Biochemist: The target is a ribbon-helix-helix domain-containing protein from Rhodobacterales: MTQVPPVPAGRPVKHSLSLRGHRTSVSLEAEFWTAFRALAARRNLALNALAAQIDVRRGDVGLASAIRVAVLADLLDRVEDAGSSDRPPSPVEDFGTDR

The starting nanobody, numbered sequentially, is: QVQLVESGGGLVQAGDSLRLSCAASGRTSSLYSVAWFRQAPGKEREFVAAISWLWEFPYYADSVRGRFTISKDNAKNTVNLRMNSLKSEDTAIYYCAARPLERVGRITRARLYAYWGQGTQVTVSS

Folding the sequences together gives this model.
């Protein structure tokens, strides 16, 4: 039985960010604004400070896209892996694709 | 194809500070995170801190939050752990470990880390 995916988020919402003295407009879906603010709070950073950190590291990727990817990357670091133990692994035997 | 070399361990007094470094070489563009784990005598290896490779987001075990700071020096491909307000319970062998991109899961899980250094001893005397 196939699960139905959630209904897509609404239209992107535009907000201004201040990056090292320059104002920049960024459009993100409401869910991403929520996650972006939560990420800043978890890092004890002002939102503009987090945005500036992402801006420095984004390379040629647009800022909105970089924010979405940074939010996703942080959430993936918090996802529990299935059936795993906290015990130190045997390095060779714990590698490869998910089993 | 990633090599990790730790440095900076030693003997210090309680309350002192110490800085560990982990130099990463090889195919470091394939890394997702670098972490410090530690193992005290007679205890299981435990997570200390991690930093995401691209975004440099720090993660800390509760026992070290506020005392330890993890950071990355992009010019030298090193990950540093500055340890302040050291306590006797911080005594352990400290290991640097690196997680490749294909391993998804909680950043604190040692089994996700494919590359490991040899370890550096930190001893905190009271």
């Amino acid at each position: 039985m196939t699960q139905v995916p959630p209904v897509p988020a609404g239209r992107p919402v535009k907000h201004s960010l201040s990056l090292r003295g320059h104002r920049t407009s960024v459009s993100l879906e409401a869910e991403f604004w929520t996650a972006f603010r939560a990420l800043a709070a978890r890092r004890n950073l002002a939102l503009n400070a987090l945005a500036a950190q992402i801006d420095v590291r984004r390379g040629d990727v647009g800022l909105a896209s970089a924010i979405r990817v940074a939010v996703l990357a942080d959430l993936l670091d918090r996802v529990e892996d299935a059936g795993s133990s906290d015990r130190p692994p045997s390095p060779v035997e714990d590698f490869g694709t998910d089993r | 194809q990633v090599q990790l070399v730790e440095s900076g361990g030693g003997l210090v007094q309680a309350g002192d500070s110490l800085r560990l470094s982990c130099a990463a070489s090889g195919r470091t563009s394939s890394l997702y995170s670098v972490a410090w784990f530690r193992q005290a005598p007679g205890k299981e290896r435990e997570f200390v801190a991690a930093i995401s490779w691209l975004w440099e987001f720090p993660y800390y075990a509760d026992s070290v939050r506020g005392r330890f700071t993890i950071s990355k020096d992009n010019a030298k491909n090193t990950v540093n752990l500055r340890m302040n307000s050291l306590k006797s319970e911080d005594t352990a062998i400290y290991y640097c470990a690196a997680r490749p991109l294909e391993r998804v899961g909680r950043i604190t899980r040692a089994r996700l880390y494919a590359y490991w250094g040899q370890g550096t001893q930190v001893t905190v005397s009271s």

Structural biologist: Every structure and binding outcome here is computed rather than measured.

Biochemist: How does W55F/I107V compare with the start? Binder W55 in CDR2 packs against target I54, R57, A66, V69 and A70; I107 in CDR3 contacts target D77, including a backbone hydrogen bond.

Structural biologist: It is predicted to bind more weakly, with no reliable pose. Both side chains shrink, possibly costing packing, but their effects can't be separated.

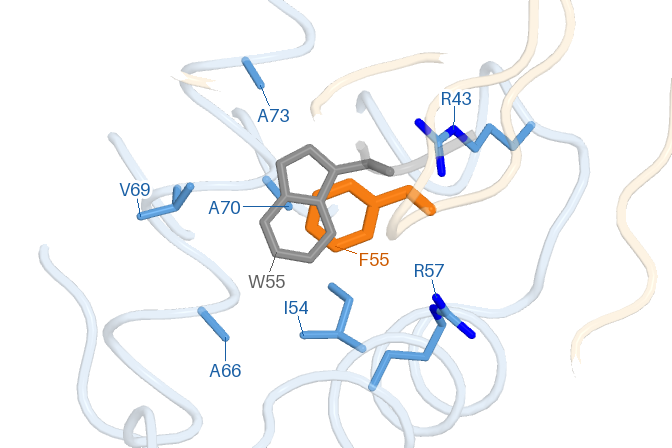
W55F near target I54, R57, V69 and A70, with the old side chain gray, the new orange and target residues blue. In every panel, a dashed line is a polar contact in that particular model; a bond that most other predictions lack is treated as absent in the text.

Biochemist: R99 in the binder's CDR3 forms a salt bridge with target D77. Keep or toss R99->K?

Structural biologist: Toss; predicted binding worsens, and the pose becomes uncertain. Preserving the charge apparently isn't enough in this parent.

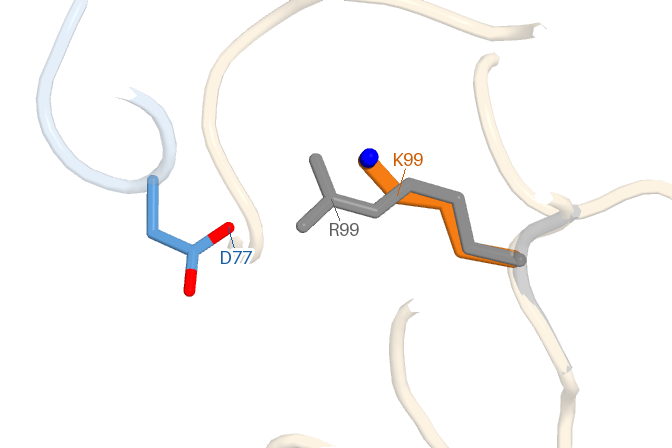
R99K beside target D77, laid onto the parent's pose.

Biochemist: Does R99->N, at that same salt bridge, tighten or loosen the modelled complex?

Structural biologist: It loosens it, again without a dependable pose. Short, neutral asparagine cannot form a salt bridge, which may contribute.

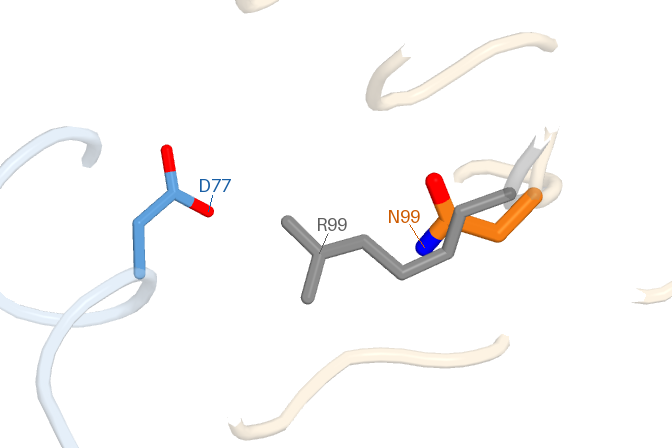
R99N beside target D77, laid onto the parent's pose.

Biochemist: Binder L54 in CDR2 only grazes target R57. What is expected of L54->R?

Structural biologist: Probably much improved binding, so this becomes the parent. R54 hydrogen-bonds to the backbone of target R58, the pose shifts, and binder R111 leaves target D94. Arginine's reach and hydrogen-bond donors likely supply an anchor that leucine cannot.

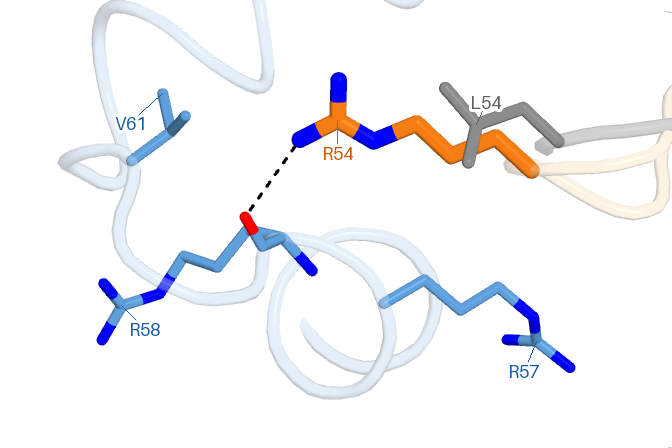
L54R near target R57, R58 and V61.

Biochemist: Binder R99 still pairs with target D77. What is the impact of R99->G?

Structural biologist: Predicted binding strength falls sharply, and no convincing pose emerges. Removing the side chain probably costs both charge pairing and support for the loop.

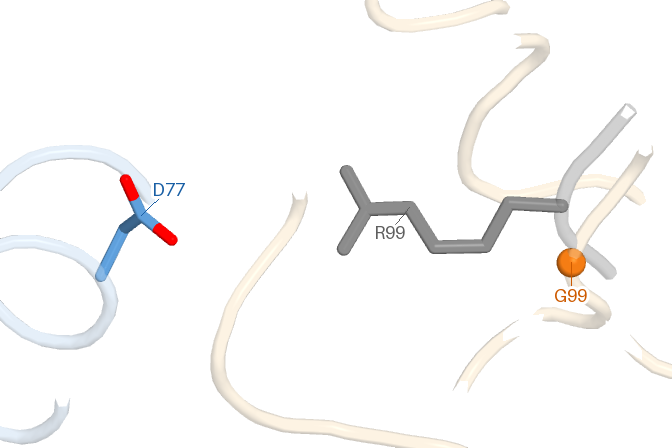
R99G beside target D77.

Biochemist: And how does R99->K, at that bridge, compare now that the parent carries R54?

Structural biologist: It is predicted to bind more tightly and becomes the parent. K99 hardly touches target D77, but binder Y32 and the G105 backbone gain hydrogen bonds to it. Perhaps lysine leaves them room, though the contacts don't explain why the same mutation fared differently before.

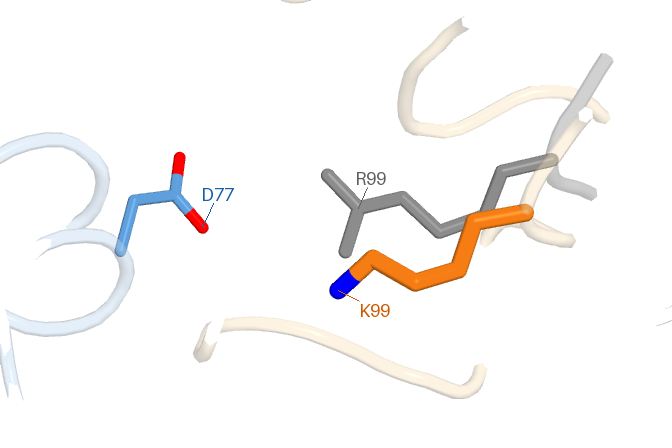
R99K beside target D77.

Biochemist: In CDR2, E56 forms a salt bridge with target R57, and F57 packs against target L39, R43, L50, A70 and D74. Keep or toss E56->D/F57->L?

Structural biologist: Toss; predicted binding is far worse. D56 retains the bridge, but L57 reaches only R43, and the shifted pose brings binder K72 near the like-charged target R57. Lost aromatic packing is a plausible cause, though neither mutation is isolated.

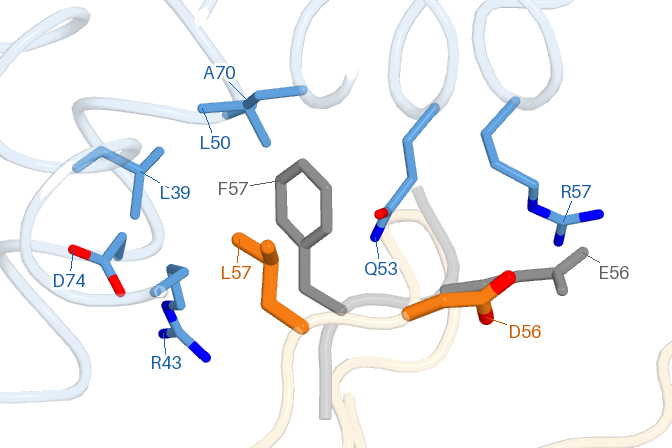
E56D/F57L near target L39, R43, L50 and R57.

Biochemist: Does F57->T alone, in that same pocket, tighten or loosen the modelled complex?

Structural biologist: It loosens it greatly, leaving no trustworthy pose. Threonine is probably too small and polar to fill the space between target L39, L50 and A70.

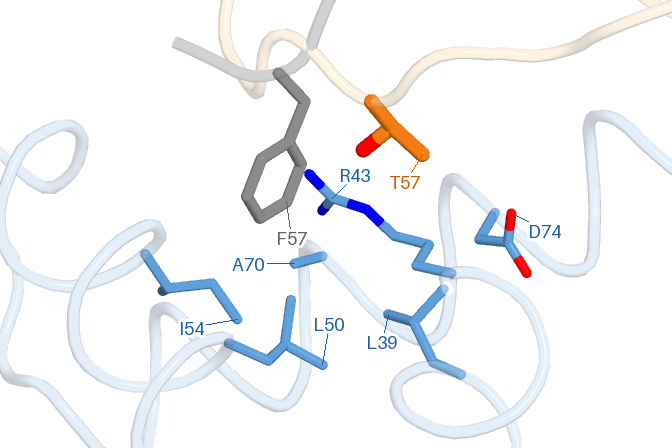
F57T near target L39, L50 and A70.

Biochemist: Binder P58 packs against target R43 and hydrogen-bonds to it through the backbone. What is expected of P58->L?

Structural biologist: Probably diminished binding. The hydrogen bond survives, but the packing goes, the pose shifts, and binder Y59 loses target R78. Proline's rigidity may hold CDR2 in shape.

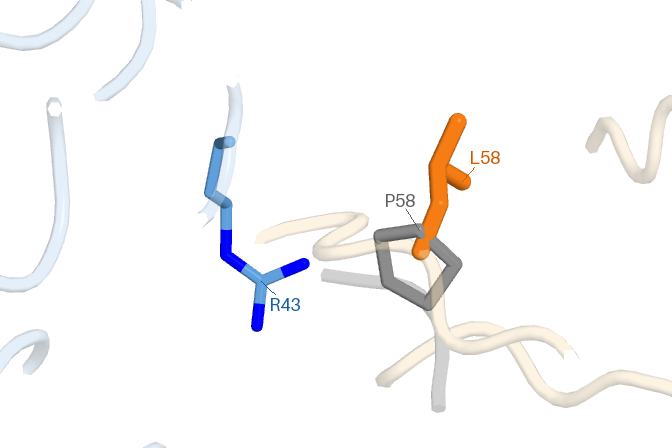
P58L beside target R43.

Biochemist: Back at the pocket holding binder F57, what is the impact of F57->E?

Structural biologist: Computed binding strength drops steeply, with no settled pose. Despite target R43 nearby, a carboxylate likely sits badly among leucines and beside target D74.

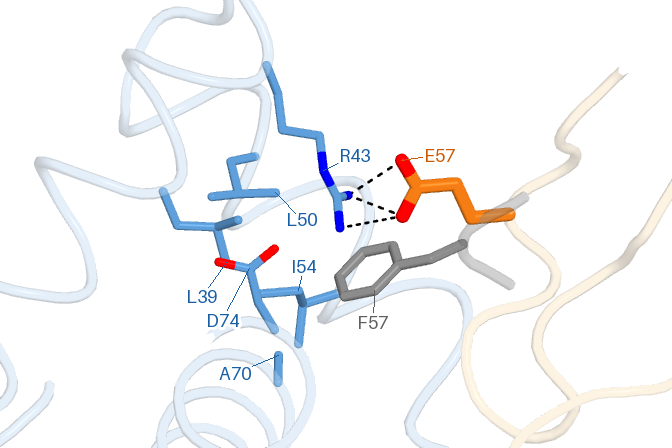
F57E near target L39, R43, L50 and D74.

Biochemist: Binder I107 packs on target D77 and bonds to its backbone, while binder R111 just brushes the target's tail at D86 and R99. How does I107->V/R111->V compare?

Structural biologist: It is predicted to bind far more weakly. V107 keeps the packing but loses the hydrogen bond, and V111 makes no lasting contact. Binder Y32 and G105 lose their bonds to target D77, as does R106 to target L76. That network's loss probably matters, whichever mutation causes it.

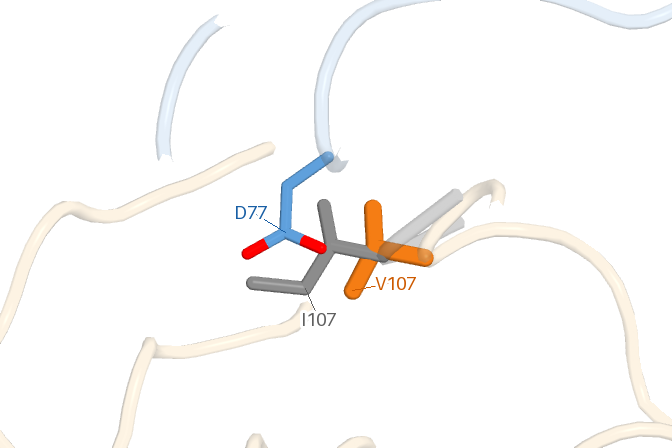
I107V, from I107V/R111V, beside target D77.

Biochemist: Binder Y59 hydrogen-bonds to target R43 and D74 and packs against D77 and R78. Keep or toss Y59->K?

Structural biologist: Toss; predicted binding worsens greatly, and the pose is unresolved. Lysine might suit the aspartates, but it lacks the ring and brings positive charge near two arginines.

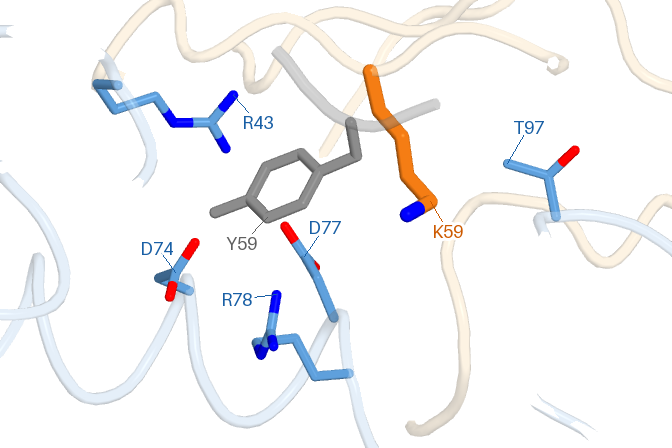
Y59K near target R43, D74, D77 and R78.

Biochemist: Binder R54 bonds to the backbone of target R58, and the G105 backbone in CDR3 bonds to target D77. Does R54->Q/G105->S tighten or loosen the modelled complex?

Structural biologist: It loosens it considerably, with no credible pose. Glutamine may fall short of R58, or serine may constrain the loop; either could be responsible.

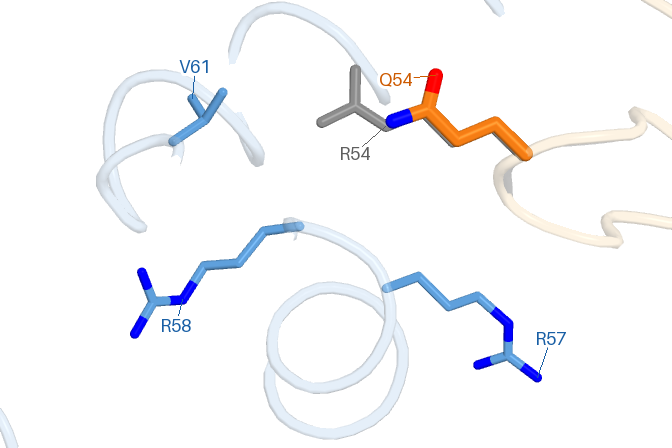
R54Q, from R54Q/G105S, near target R57, R58 and V61, laid onto the parent's pose.

Biochemist: What is expected of G105->K alone, at that backbone contact with target D77?

Structural biologist: Probably much diminished binding. K105 packs on target L76 instead, and although binder Y59 gains a hydrogen bond to D77, that evidently doesn't compensate. The loop may need glycine's small size or flexibility.

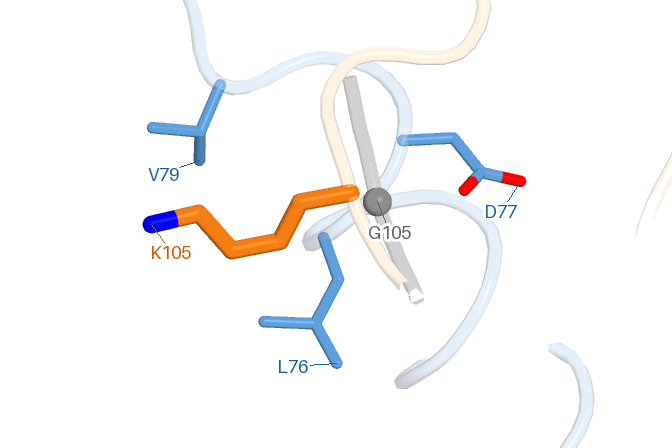
G105K near target L76, D77 and V79, with the parent laid onto the new pose.

Biochemist: What is the impact of I107->V by itself, where the binder packs and hydrogen-bonds with target D77?

Structural biologist: Predicted binding strength decreases sharply, and no firm pose remains. In this parent, isoleucine's extra carbon may help seat CDR3.

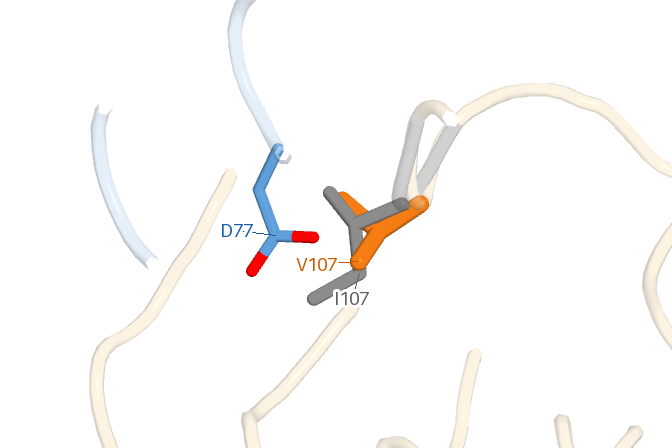
I107V beside target D77, laid onto the parent's pose.

Biochemist: Binder Y32 in CDR1 also packs and hydrogen-bonds with target D77, as I107 does. How does Y32->G/I107->V compare?

Structural biologist: It is predicted to bind more tightly and becomes the parent. G32 has no steady contact, while V107 keeps both interactions. In the shifted pose, K99 forms a salt bridge with D77 and V104 packs on target L76. G105 trades its D77 bond for one to the L76 backbone, which R106 releases. Since valine alone fares badly, Y32->G makes the difference alongside it, perhaps by freeing space around D77.

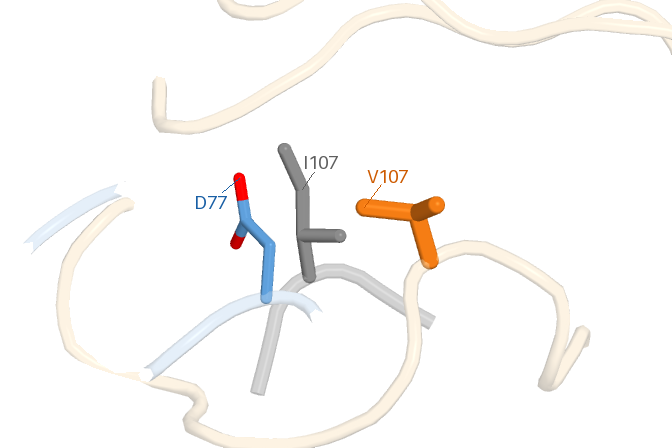
I107V, from Y32G/I107V, beside target D77.

Biochemist: Binder S33 in CDR1 makes only glancing contact with target D77. Keep or toss S33->K?

Structural biologist: Toss; predicted binding worsens. K33 gains a salt bridge with D77, and V104 reaches target V79. But the pose shifts: binder W55 loses target R58, and F57 loses target A70 and D74. The added bridge seems to cost more valuable aromatic packing.

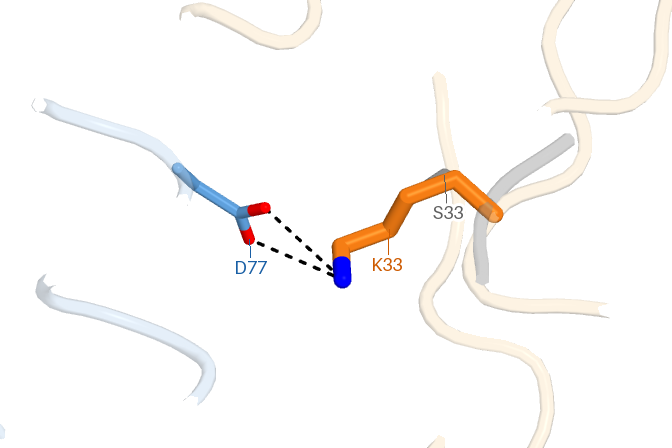
S33K beside target D77.

Biochemist: Binder S52 in CDR2 scarcely touches target D77, and T108 in CDR3 has no stable contact. Does S52->W/T108->R tighten or loosen the modelled complex?

Structural biologist: It loosens it greatly, without a reliable pose. Tryptophan may crowd the target's helix, but the arginine could also be responsible.

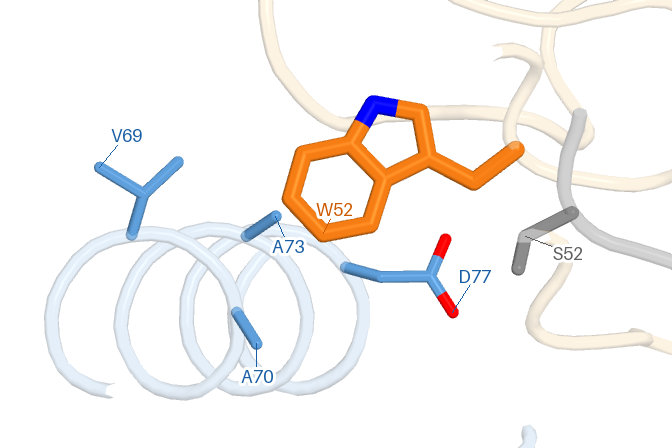
S52W, from S52W/T108R, near target V69, A70, A73 and D77.

Biochemist: Which design is best overall?

Structural biologist: The one carrying Y32->G/L54->R/R99->K/I107->V, with a confident modelled interface and far better predicted binding than the start: QVQLVESGGGLVQAGDSLRLSCAASGRTSSLGSVAWFRQAPGKEREFVAAISWRWEFPYYADSVRGRFTISKDNAKNTVNLRMNSLKSEDTAIYYCAAKPLERVGRVTRARLYAYWGQGTQVTVSS

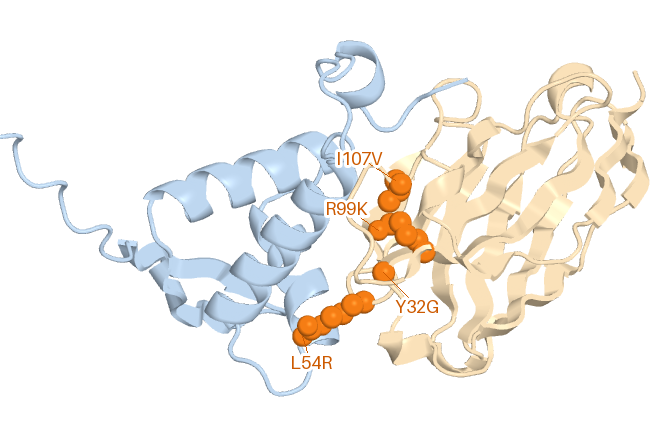
The final complex, with the target pale blue, the binder pale orange and the changed side chains as orange spheres.

Biochemist: What does this target want from a binder?

Structural biologist: The predictions favor aromatic CDR2 side chains against its helices: W55 over target I54, A66, V69 and A70, F57 by target L39 and L50, and Y59 hydrogen-bonding to target R43, D74 and D77. Around them, binder R54 reaches the backbone of target R58, acidic E56 pairs with target R57, and rigid P58 bonds to target R43.

In CDR3, they favor backbone hydrogen bonds from G105, R106 and V107 to target L76, V79 and D77, respectively, with positive K99, R106, R109 and R111 meeting target D77, E80 and D81. Context matters: K99 is favored only once R54 is present, and V107 only with G32. They disfavor smaller or charged replacements for binder F57, lysine at 33, 59 or 105, and short, neutral residues at 99. An extra salt bridge appears not to be worth disturbing the aromatic packing.